Engineer: The target is a metal-sulfur cluster assembly factor from Bacteroidota.

Target sequence: METKAPDTLERVLETLKYIIDPEIGINIVDLGLVYKVTAEEERIYIELTLTTKGCPMSGTITTATQQILKRMFPTHGIEVELVWWPMWSPELITDEGRRQLDKM

Starting minibinder: SDEFSEDERSFMRYTERQLRRAEESGDEEVYEDALLSVFLQLRAFYEDGAMSDEMEEFAEEIADEFGLPDFFDDEDFDRFIDRFFERRSR

Predicted structure:
């Protein structure tokens, strides 16, 4: 992590926190839905999962992610891929995500 | 369709709660973060063709109440995003 351009990767991760899972109301980073982020000079690659396969409203997560990243990183090609392995589980939720869920 | 409508109502309740909490915090950054998150989600519903009449009316009410731009206008969307992150780049 310290060997990469940390402000680009950090900026991507902070940007992804604006993307909310519409079924749960918690951002995708704190739900543990972001499996991989690769930030290269002209390319950003994201692997996302969803808490529930086939949920209609959660399908918008990919769209929202592509839209914000294309605008924030206009010199990069943006690739967002939905992946289903490993299966998501509540154990992937961050401490911050857990705290927000407890307040609900 | 009953499940979809309930999911929409849950999203609307979440959105109103988050915006109210952000407003009551008195923290401008927290408030702006909440506005961006809501704007992105409503825009994604529009782009995916998942915007029901009820959700569209809600989006218009939220935009009017909180001073958000037209969710359906690409130029307004771009300006809002640019302004938001230009402020944060300092």
């Amino acid at each position: 992590m310290e060997t990469k351009a940390p402000d680009t990767l950090e900026r991507v991760l902070e940007t992804l926190k604006y993307i909310i899972d519409p079924e749960i109301g918690i951002n995708i980073v704190d739900l543990g839905l972001v499996y991989k982020v690769t930030a290269e000079e002209e390319r950003i690659y994201i692997e996302l999962t969803l808490t529930t396969k086939g949920c209609p409203m959660s399908g918008t997560i990919t769209t929202a992610t592509q839209q914000i990243l294309k605008r924030m990183f206009p010199t990069h090609g943006i690739e967002v891929e939905l992946v289903w392995w490993p299966m998501w589980s509540p154990e992937l939720i961050t401490d911050e995500g857990r705290r927000q869920l407890d307040k609900m | 369709s009953d499940e979809f409508s309930e999911d929409e109502r849950s999203f609307m309740r979440y959105t109103e709660r988050q915006l109210r909490r952000a407003e009551e915090s008195g923290d401008e950054e927290v408030y702006e973060d909440a506005l961006l998150s809501v704007f992105l989600q409503l825009r994604a519903f529009y782009e995916d063709g998942a915007m029901s009449d009820e959700m569209e009316e809600f989006a218009e009410e939220i935009a009017d109440e909180f001073g958000l731009p037209d969710f359906f206008d690409d130029e307004d969307f771009d300006r809002f995003i640019d302004r938001f992150f230009e402020r944060r780049s300092r």

Analyst: All structures and binding effects here are predicted from modelled interfaces, not measured.

Engineer: Binder A44, in helix 2, rests against target T60, T63 and A64. What does A44T do to the interaction?

Analyst: It loosens the predicted interaction. No reliable pose emerges; threonine's branched side chain may be too bulky for this spot.

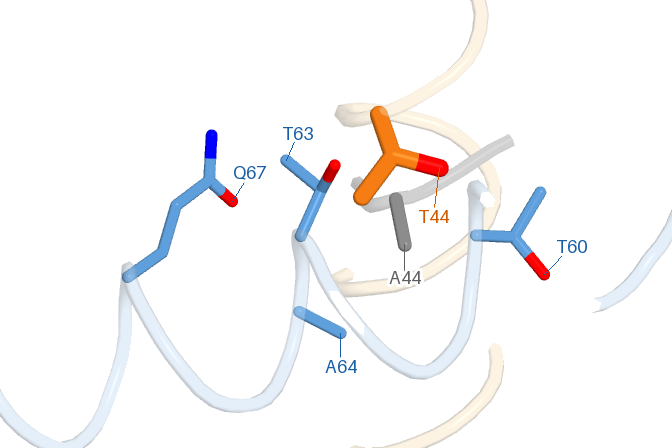
A44T beside target T60, T63, A64 and Q67, with the old side chain gray, the new orange and target residues blue. Here and below, any dashes link polar atoms that lie close in one sampled model; the discussion ignores those that don't recur across predictions.

Engineer: Binder D7, in helix 1, touches target M57 and the like-charged E23; L40, in helix 2, touches target Y18 and I68. Does the binder attach better with D7W and L40Y?

Analyst: No, it is predicted to attach far less well. The pose is uncertain, and either large ring could be responsible.

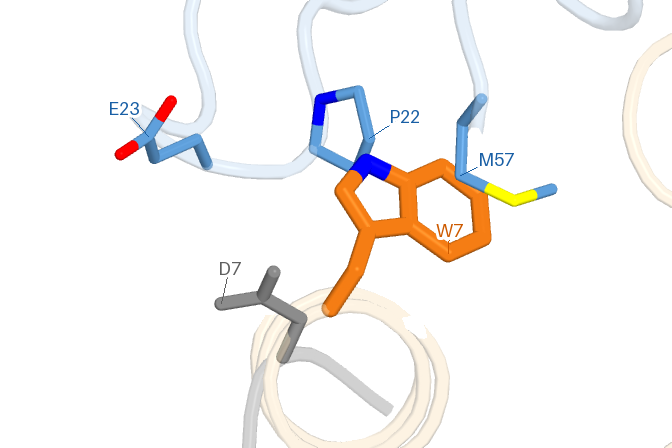
D7W with target P22, E23 and M57.

Engineer: Binder D78, in helix 4, forms a salt bridge with target R71. Would D78N make binding worse or better?

Analyst: Better, as modelled, so this becomes the working design. Neutral N78 still lies against R71. The contacts don't explain why giving up the bridge helps.

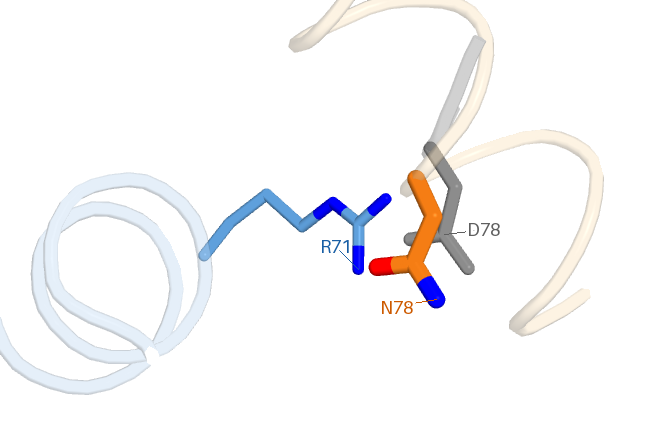
D78N with target R71.

Engineer: Binder F84, also in helix 4, leans on target Y18. Does F84Q weaken binding?

Analyst: Yes, in the prediction. Q84 holds no lasting target contact, suggesting that a polar amide cannot replace the aromatic packing.

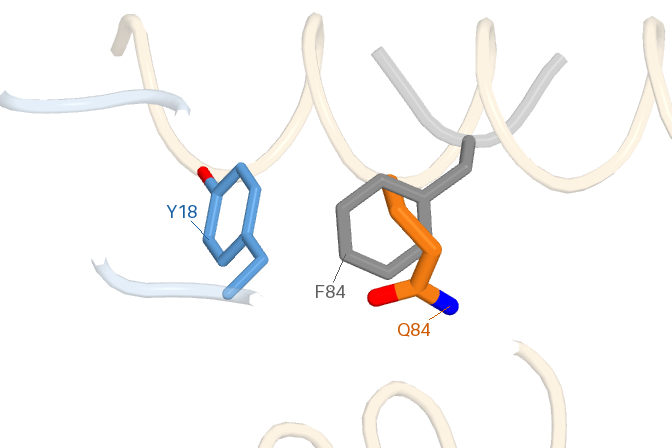
F84Q with target Y18.

Engineer: Binder Q41, in helix 2, hydrogen-bonds to target T60. Does binding go down after Q41G?

Analyst: Yes, predicted binding goes down. Glycine only grazes T60, and losing the side chain probably leaves this site underfilled.

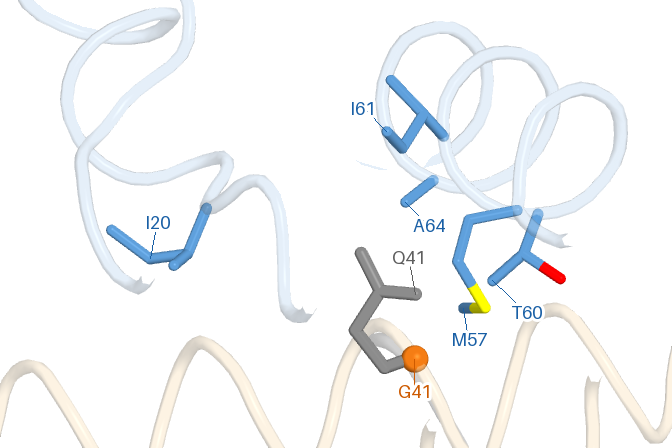
Q41G with target I20, M57, T60, I61 and A64.

Engineer: Binder L36, in helix 2, sits against target Y18. What's the outcome of L36Y?

Analyst: A large reduction in predicted binding. Tyrosine may crowd Y18, though without a dependable pose that is a guess.

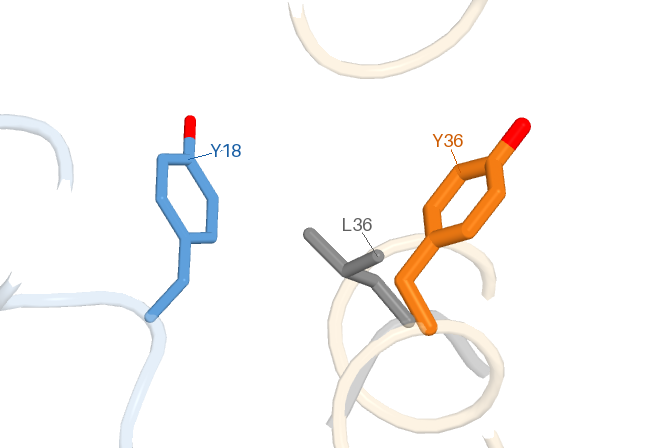
L36Y laid onto the earlier design's pose, with target Y18.

Engineer: Binder S37 hydrogen-bonds to target Y18's backbone, and D82, in helix 4, forms a salt bridge with target R71. What do S37Q and D82E do to the interaction?

Analyst: They loosen it in the model. Q37 lies against target Y18 and I20 without the backbone bond, and E82 loses the bridge. Either loss could matter.

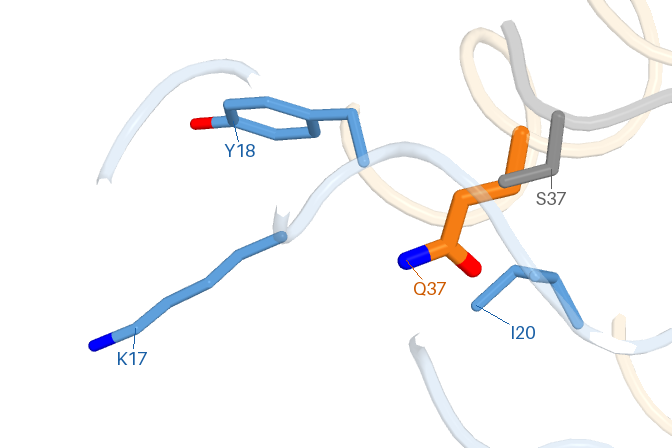
S37Q with target K17, Y18 and I20.

Engineer: Binder R21, in helix 1, has no stable target contact; F85, in helix 4, touches target Y18, I68 and M72. Do R21Y and F85L improve attachment?

Analyst: No, this candidate is expected to attach less well. Y21 stays unengaged, while L85 touches target R71 and M72. Losing phenylalanine's reach to Y18 and I68 is a plausible cause, though neither mutation is isolated.

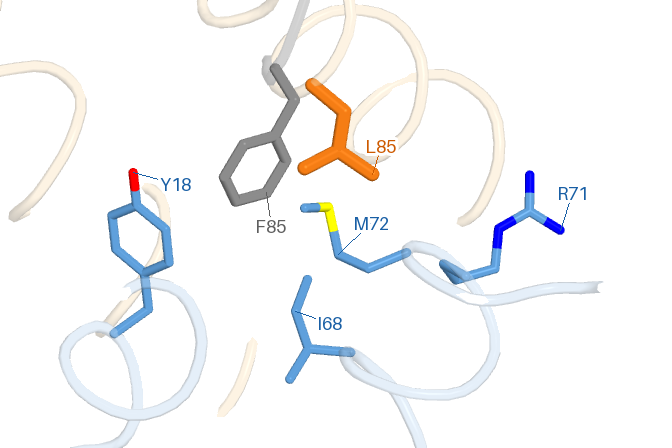
F85L with target Y18, I68, R71 and M72.

Engineer: Binder S10, in helix 1, just brushes target E23 and M57. Would S10R be worse or better?

Analyst: Better, by prediction, and the working design takes it. R10 only skims E23, but its positive charge may suit that acidic neighbor.

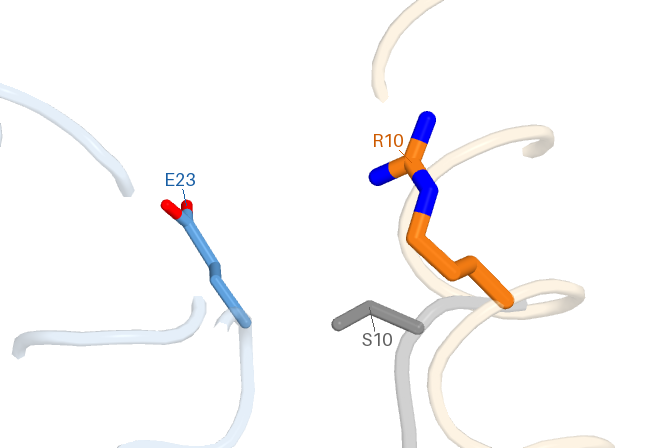
S10R with target E23, the old binder laid onto the new pose.

Engineer: Binder Y14, in helix 1, touches target G25 and M104 and hydrogen-bonds to G25's backbone. Binder Q41 now touches target I20 and bonds to its backbone. Do Y14F and Q41Y weaken binding?

Analyst: No, they strengthen predicted binding, and both carry forward. F14 settles against target I20 and P22. Y41 keeps the backbone bond and spreads across target M57, T60, I61 and A64, probably burying more nonpolar surface. Binder R10 also gains a salt bridge with target E23. This candidate alone cannot divide the credit.

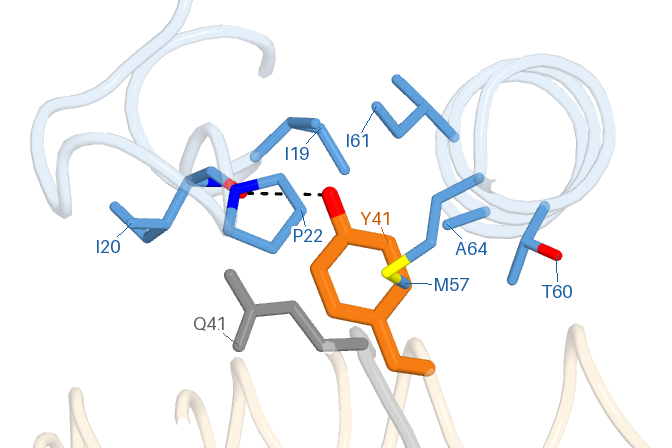
Q41Y with target I20, M57, T60, I61 and A64.

Engineer: Binder Y41 holds those contacts, and A44 still meets target T60, T63 and A64. After Y41I and A44Y, does binding go down?

Analyst: Yes, predicted binding falls sharply, with no trustworthy pose. Isoleucine lacks tyrosine's reach and hydroxyl, while a ring at 44 may collide with the target helix.

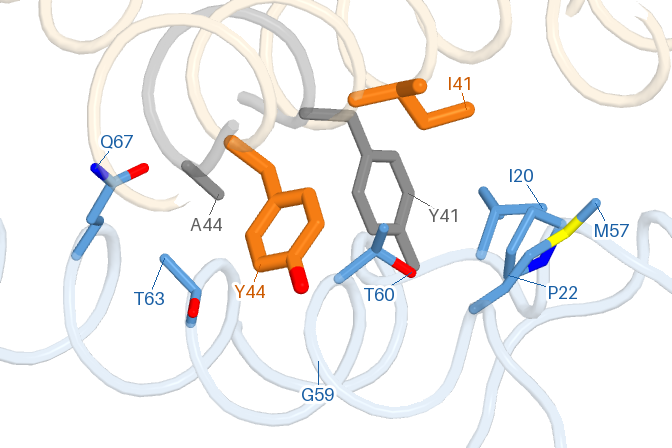
Y41I and A44Y with target I20, M57, T60 and T63.

Engineer: Binder D48, in helix 2, touches and hydrogen-bonds to target T63. What's the outcome of D48N together with Y41Q, which replaces that same tyrosine?

Analyst: A reduction in computed binding. Q41 bonds to target T60 and I20's backbone but loses the ring's packing, the likelier cost. N48 adds a bond to target G59's backbone, while binder R10 loses its salt bridge.

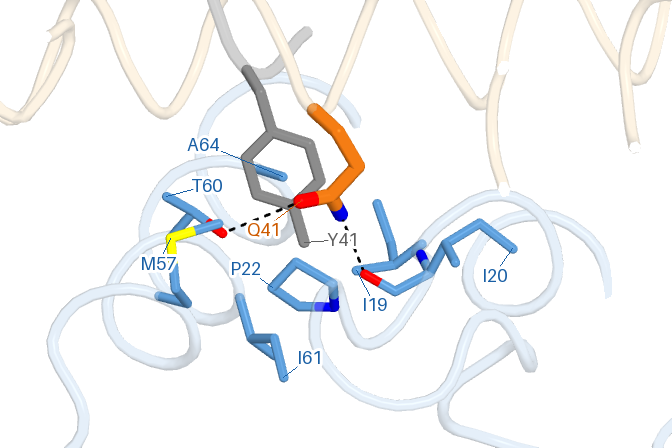
Y41Q with target I20, M57, T60, I61 and A64.

Engineer: Binder D7 now touches target P56, E29 in helix 2 has no regular partner, and D48 bonds to target T63. What do D7E, E29R and D48N do to the interaction?

Analyst: They tighten the modelled interaction and enter the working design. The longer E7 touches target P56 and M57 and hydrogen-bonds to T60. N48 keeps target T63 and adds the G59 backbone bond, as its amide can donate where aspartate cannot. R29 makes no lasting contact. The added bonds may explain the gain, but no mutation is isolated.

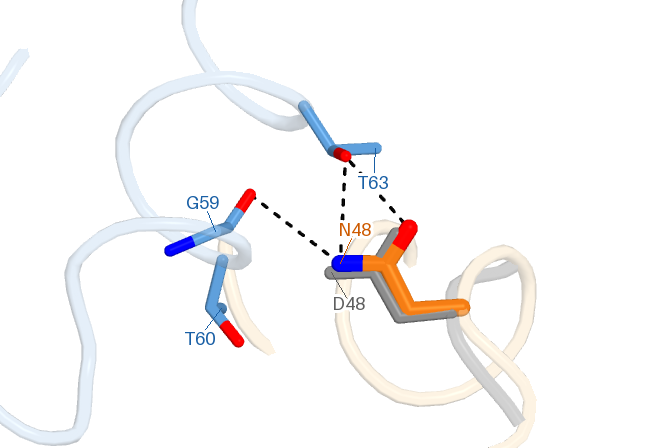
D48N with target G59, T60 and T63.

Engineer: Binder E47 touches and bonds to target Q67, N48 bonds to target G59 and T63, and binder A63, in helix 3, is unengaged. Do E47D, N48L and A63I improve attachment?

Analyst: No, predicted attachment is about as before, so the working design stands. D47 keeps the Q67 bond. L48 lies against target G59, T60 and T63, perhaps making up for lost hydrogen bonds with packing. I63 remains unengaged.

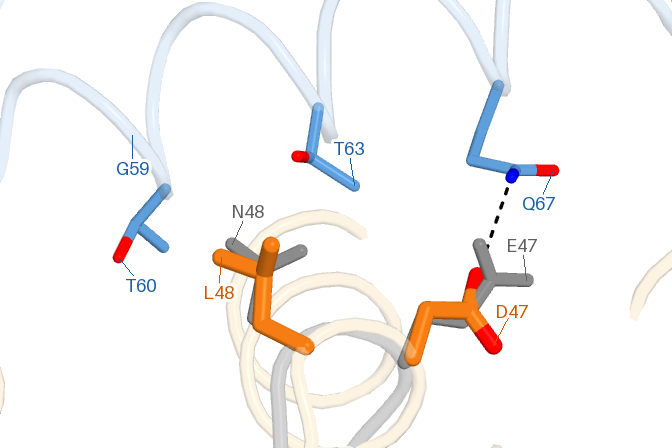
N48L and E47D with target G59, T60, T63 and Q67.

Engineer: Binder N48 has those same bonds, and E86, in helix 4, has no persistent target contact. Would N48L with E86A be worse or better?

Analyst: Neither, as computed, and they are not kept. L48 makes the same packing contacts and A86 gains none, again suggesting that position 48 accepts packing in place of hydrogen bonds.

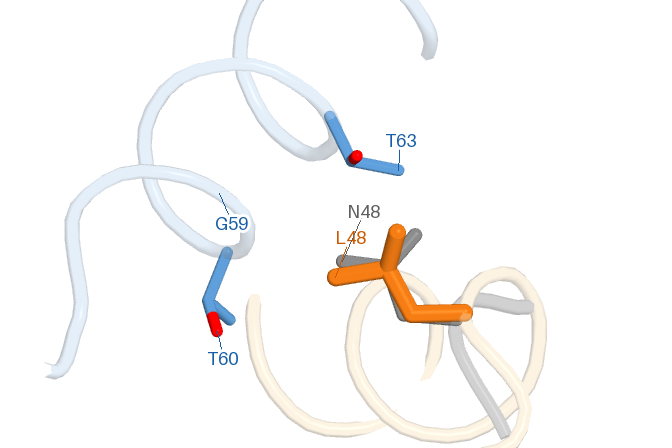
N48L with target G59, T60 and T63.

Engineer: Binder L40 touches target I68; binder N78 touches target R71, which forms a salt bridge with binder D82. Do L40Y, N78E and D82E weaken binding?

Analyst: Yes, greatly, in the prediction. Y40 meets target Q67 and I68, while both glutamates scarcely reach R71. The ring's bulk, the lost bridge or both may be responsible.

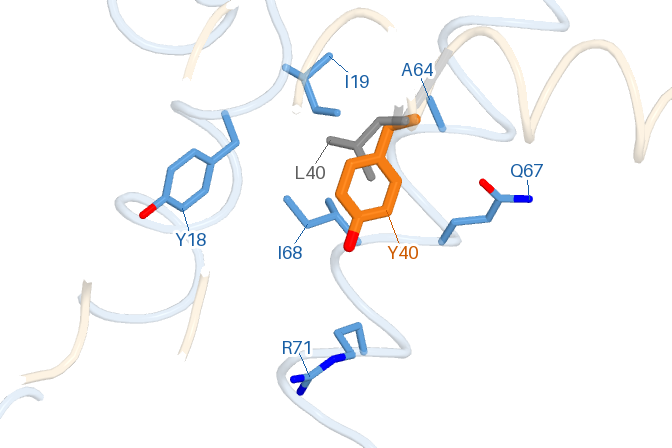
L40Y with target Y18, Q67, I68 and R71.

Engineer: Binder F45, in helix 2, rests on target T60, N48 bonds to target G59 and T63, and D82 pairs with target R71. Does binding go down after F45H, N48H and D82Q?

Analyst: Yes, predicted binding drops steeply. H45 still touches T60, H48 touches G59 without hydrogen bonds, and Q82 hardly meets R71. Since leucine is tolerated at 48, the bonds lost there are unlikely to be the whole explanation; the missing bridge or histidine's polarity may contribute.

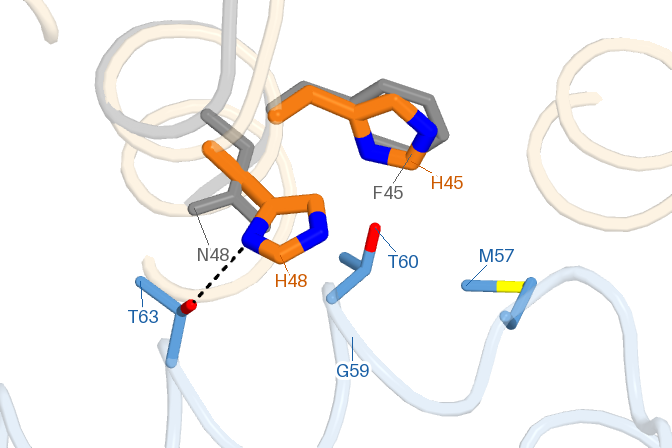
N48H and F45H with target M57, G59, T60 and T63.

Engineer: Binder E7 contacts target P56, M57 and T60, L40 meets target I68, and N78 meets target R71. What's the outcome of E7W, L40Y and N78Q?

Analyst: A large reduction in expected binding. W7 shifts to target E23, C55 and P56, losing the T60 bond. Y40 meets target Q67 and I68, and Q78 only brushes R71. Every candidate containing L40Y fares much worse, which casts suspicion on it, though it never appears alone.

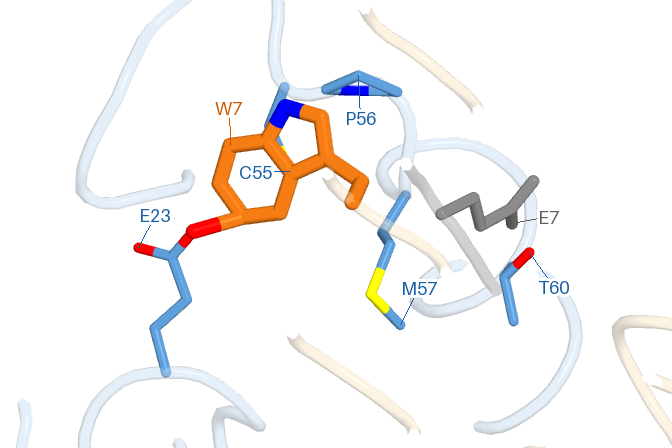
E7W with target E23, C55, P56, M57 and T60.

Engineer: Binder Y41 bonds to target I20's backbone and covers target M57, T60, I61 and A64. What does Y41Q alone do to the interaction?

Analyst: It greatly loosens the predicted interaction. Q41 keeps the backbone bond but loses the packing, and some helix 1 contacts vanish too. This isolates the tyrosine's value and suggests that much of it comes from the ring.

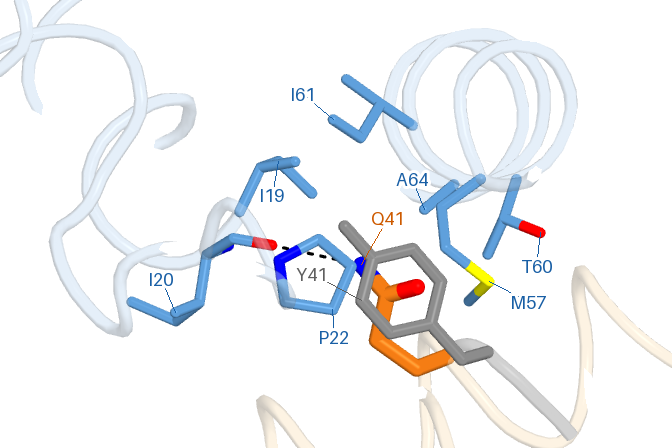
Y41Q with target I20, M57, T60, I61 and A64.

Engineer: Which design is best overall?

Analyst: The working design with D7E, S10R, Y14F, E29R, Q41Y, D48N and D78N. It is predicted to bind far better than the start, with a confidently modelled interface.

Final sequence: SDEFSEEERRFMRFTERQLRRAEESGDERVYEDALLSVFLYLRAFYENGAMSDEMEEFAEEIADEFGLPDFFDDEDFNRFIDRFFERRSR

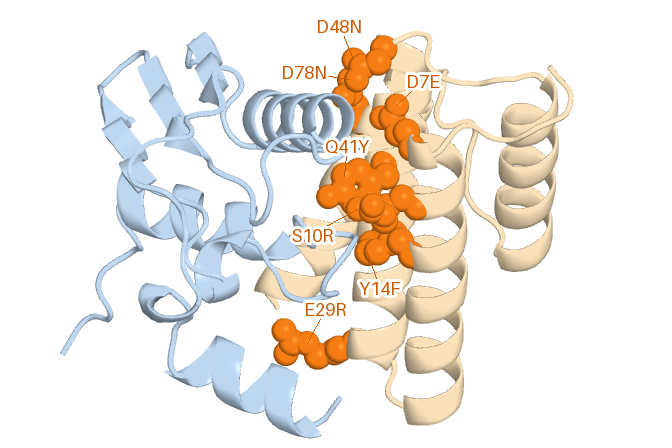
The final complex, with the target pale blue, the binder pale orange and changed side chains as orange spheres.

Engineer: What does this target want from a binder?

Analyst: On helix 2, the predictions favor tyrosine at 41, reaching target I20's backbone while covering M57, T60, I61 and A64. Around it they favor a small residue at 44, leucines at 36 and probably 40, and asparagine or leucine at 48.

On helix 4, they favor phenylalanine at 84 and probably 85 against target Y18, with asparagine at 78 and probably aspartate at 82 facing target R71. On helix 1, they favor arginine at 10 near target E23; binder E7 and F14 fit the target's loops, though their support comes from combined mutations.

The predictions argue against shrinking 41, enlarging 44, putting tyrosine at 36 or probably 40, and making 84 polar.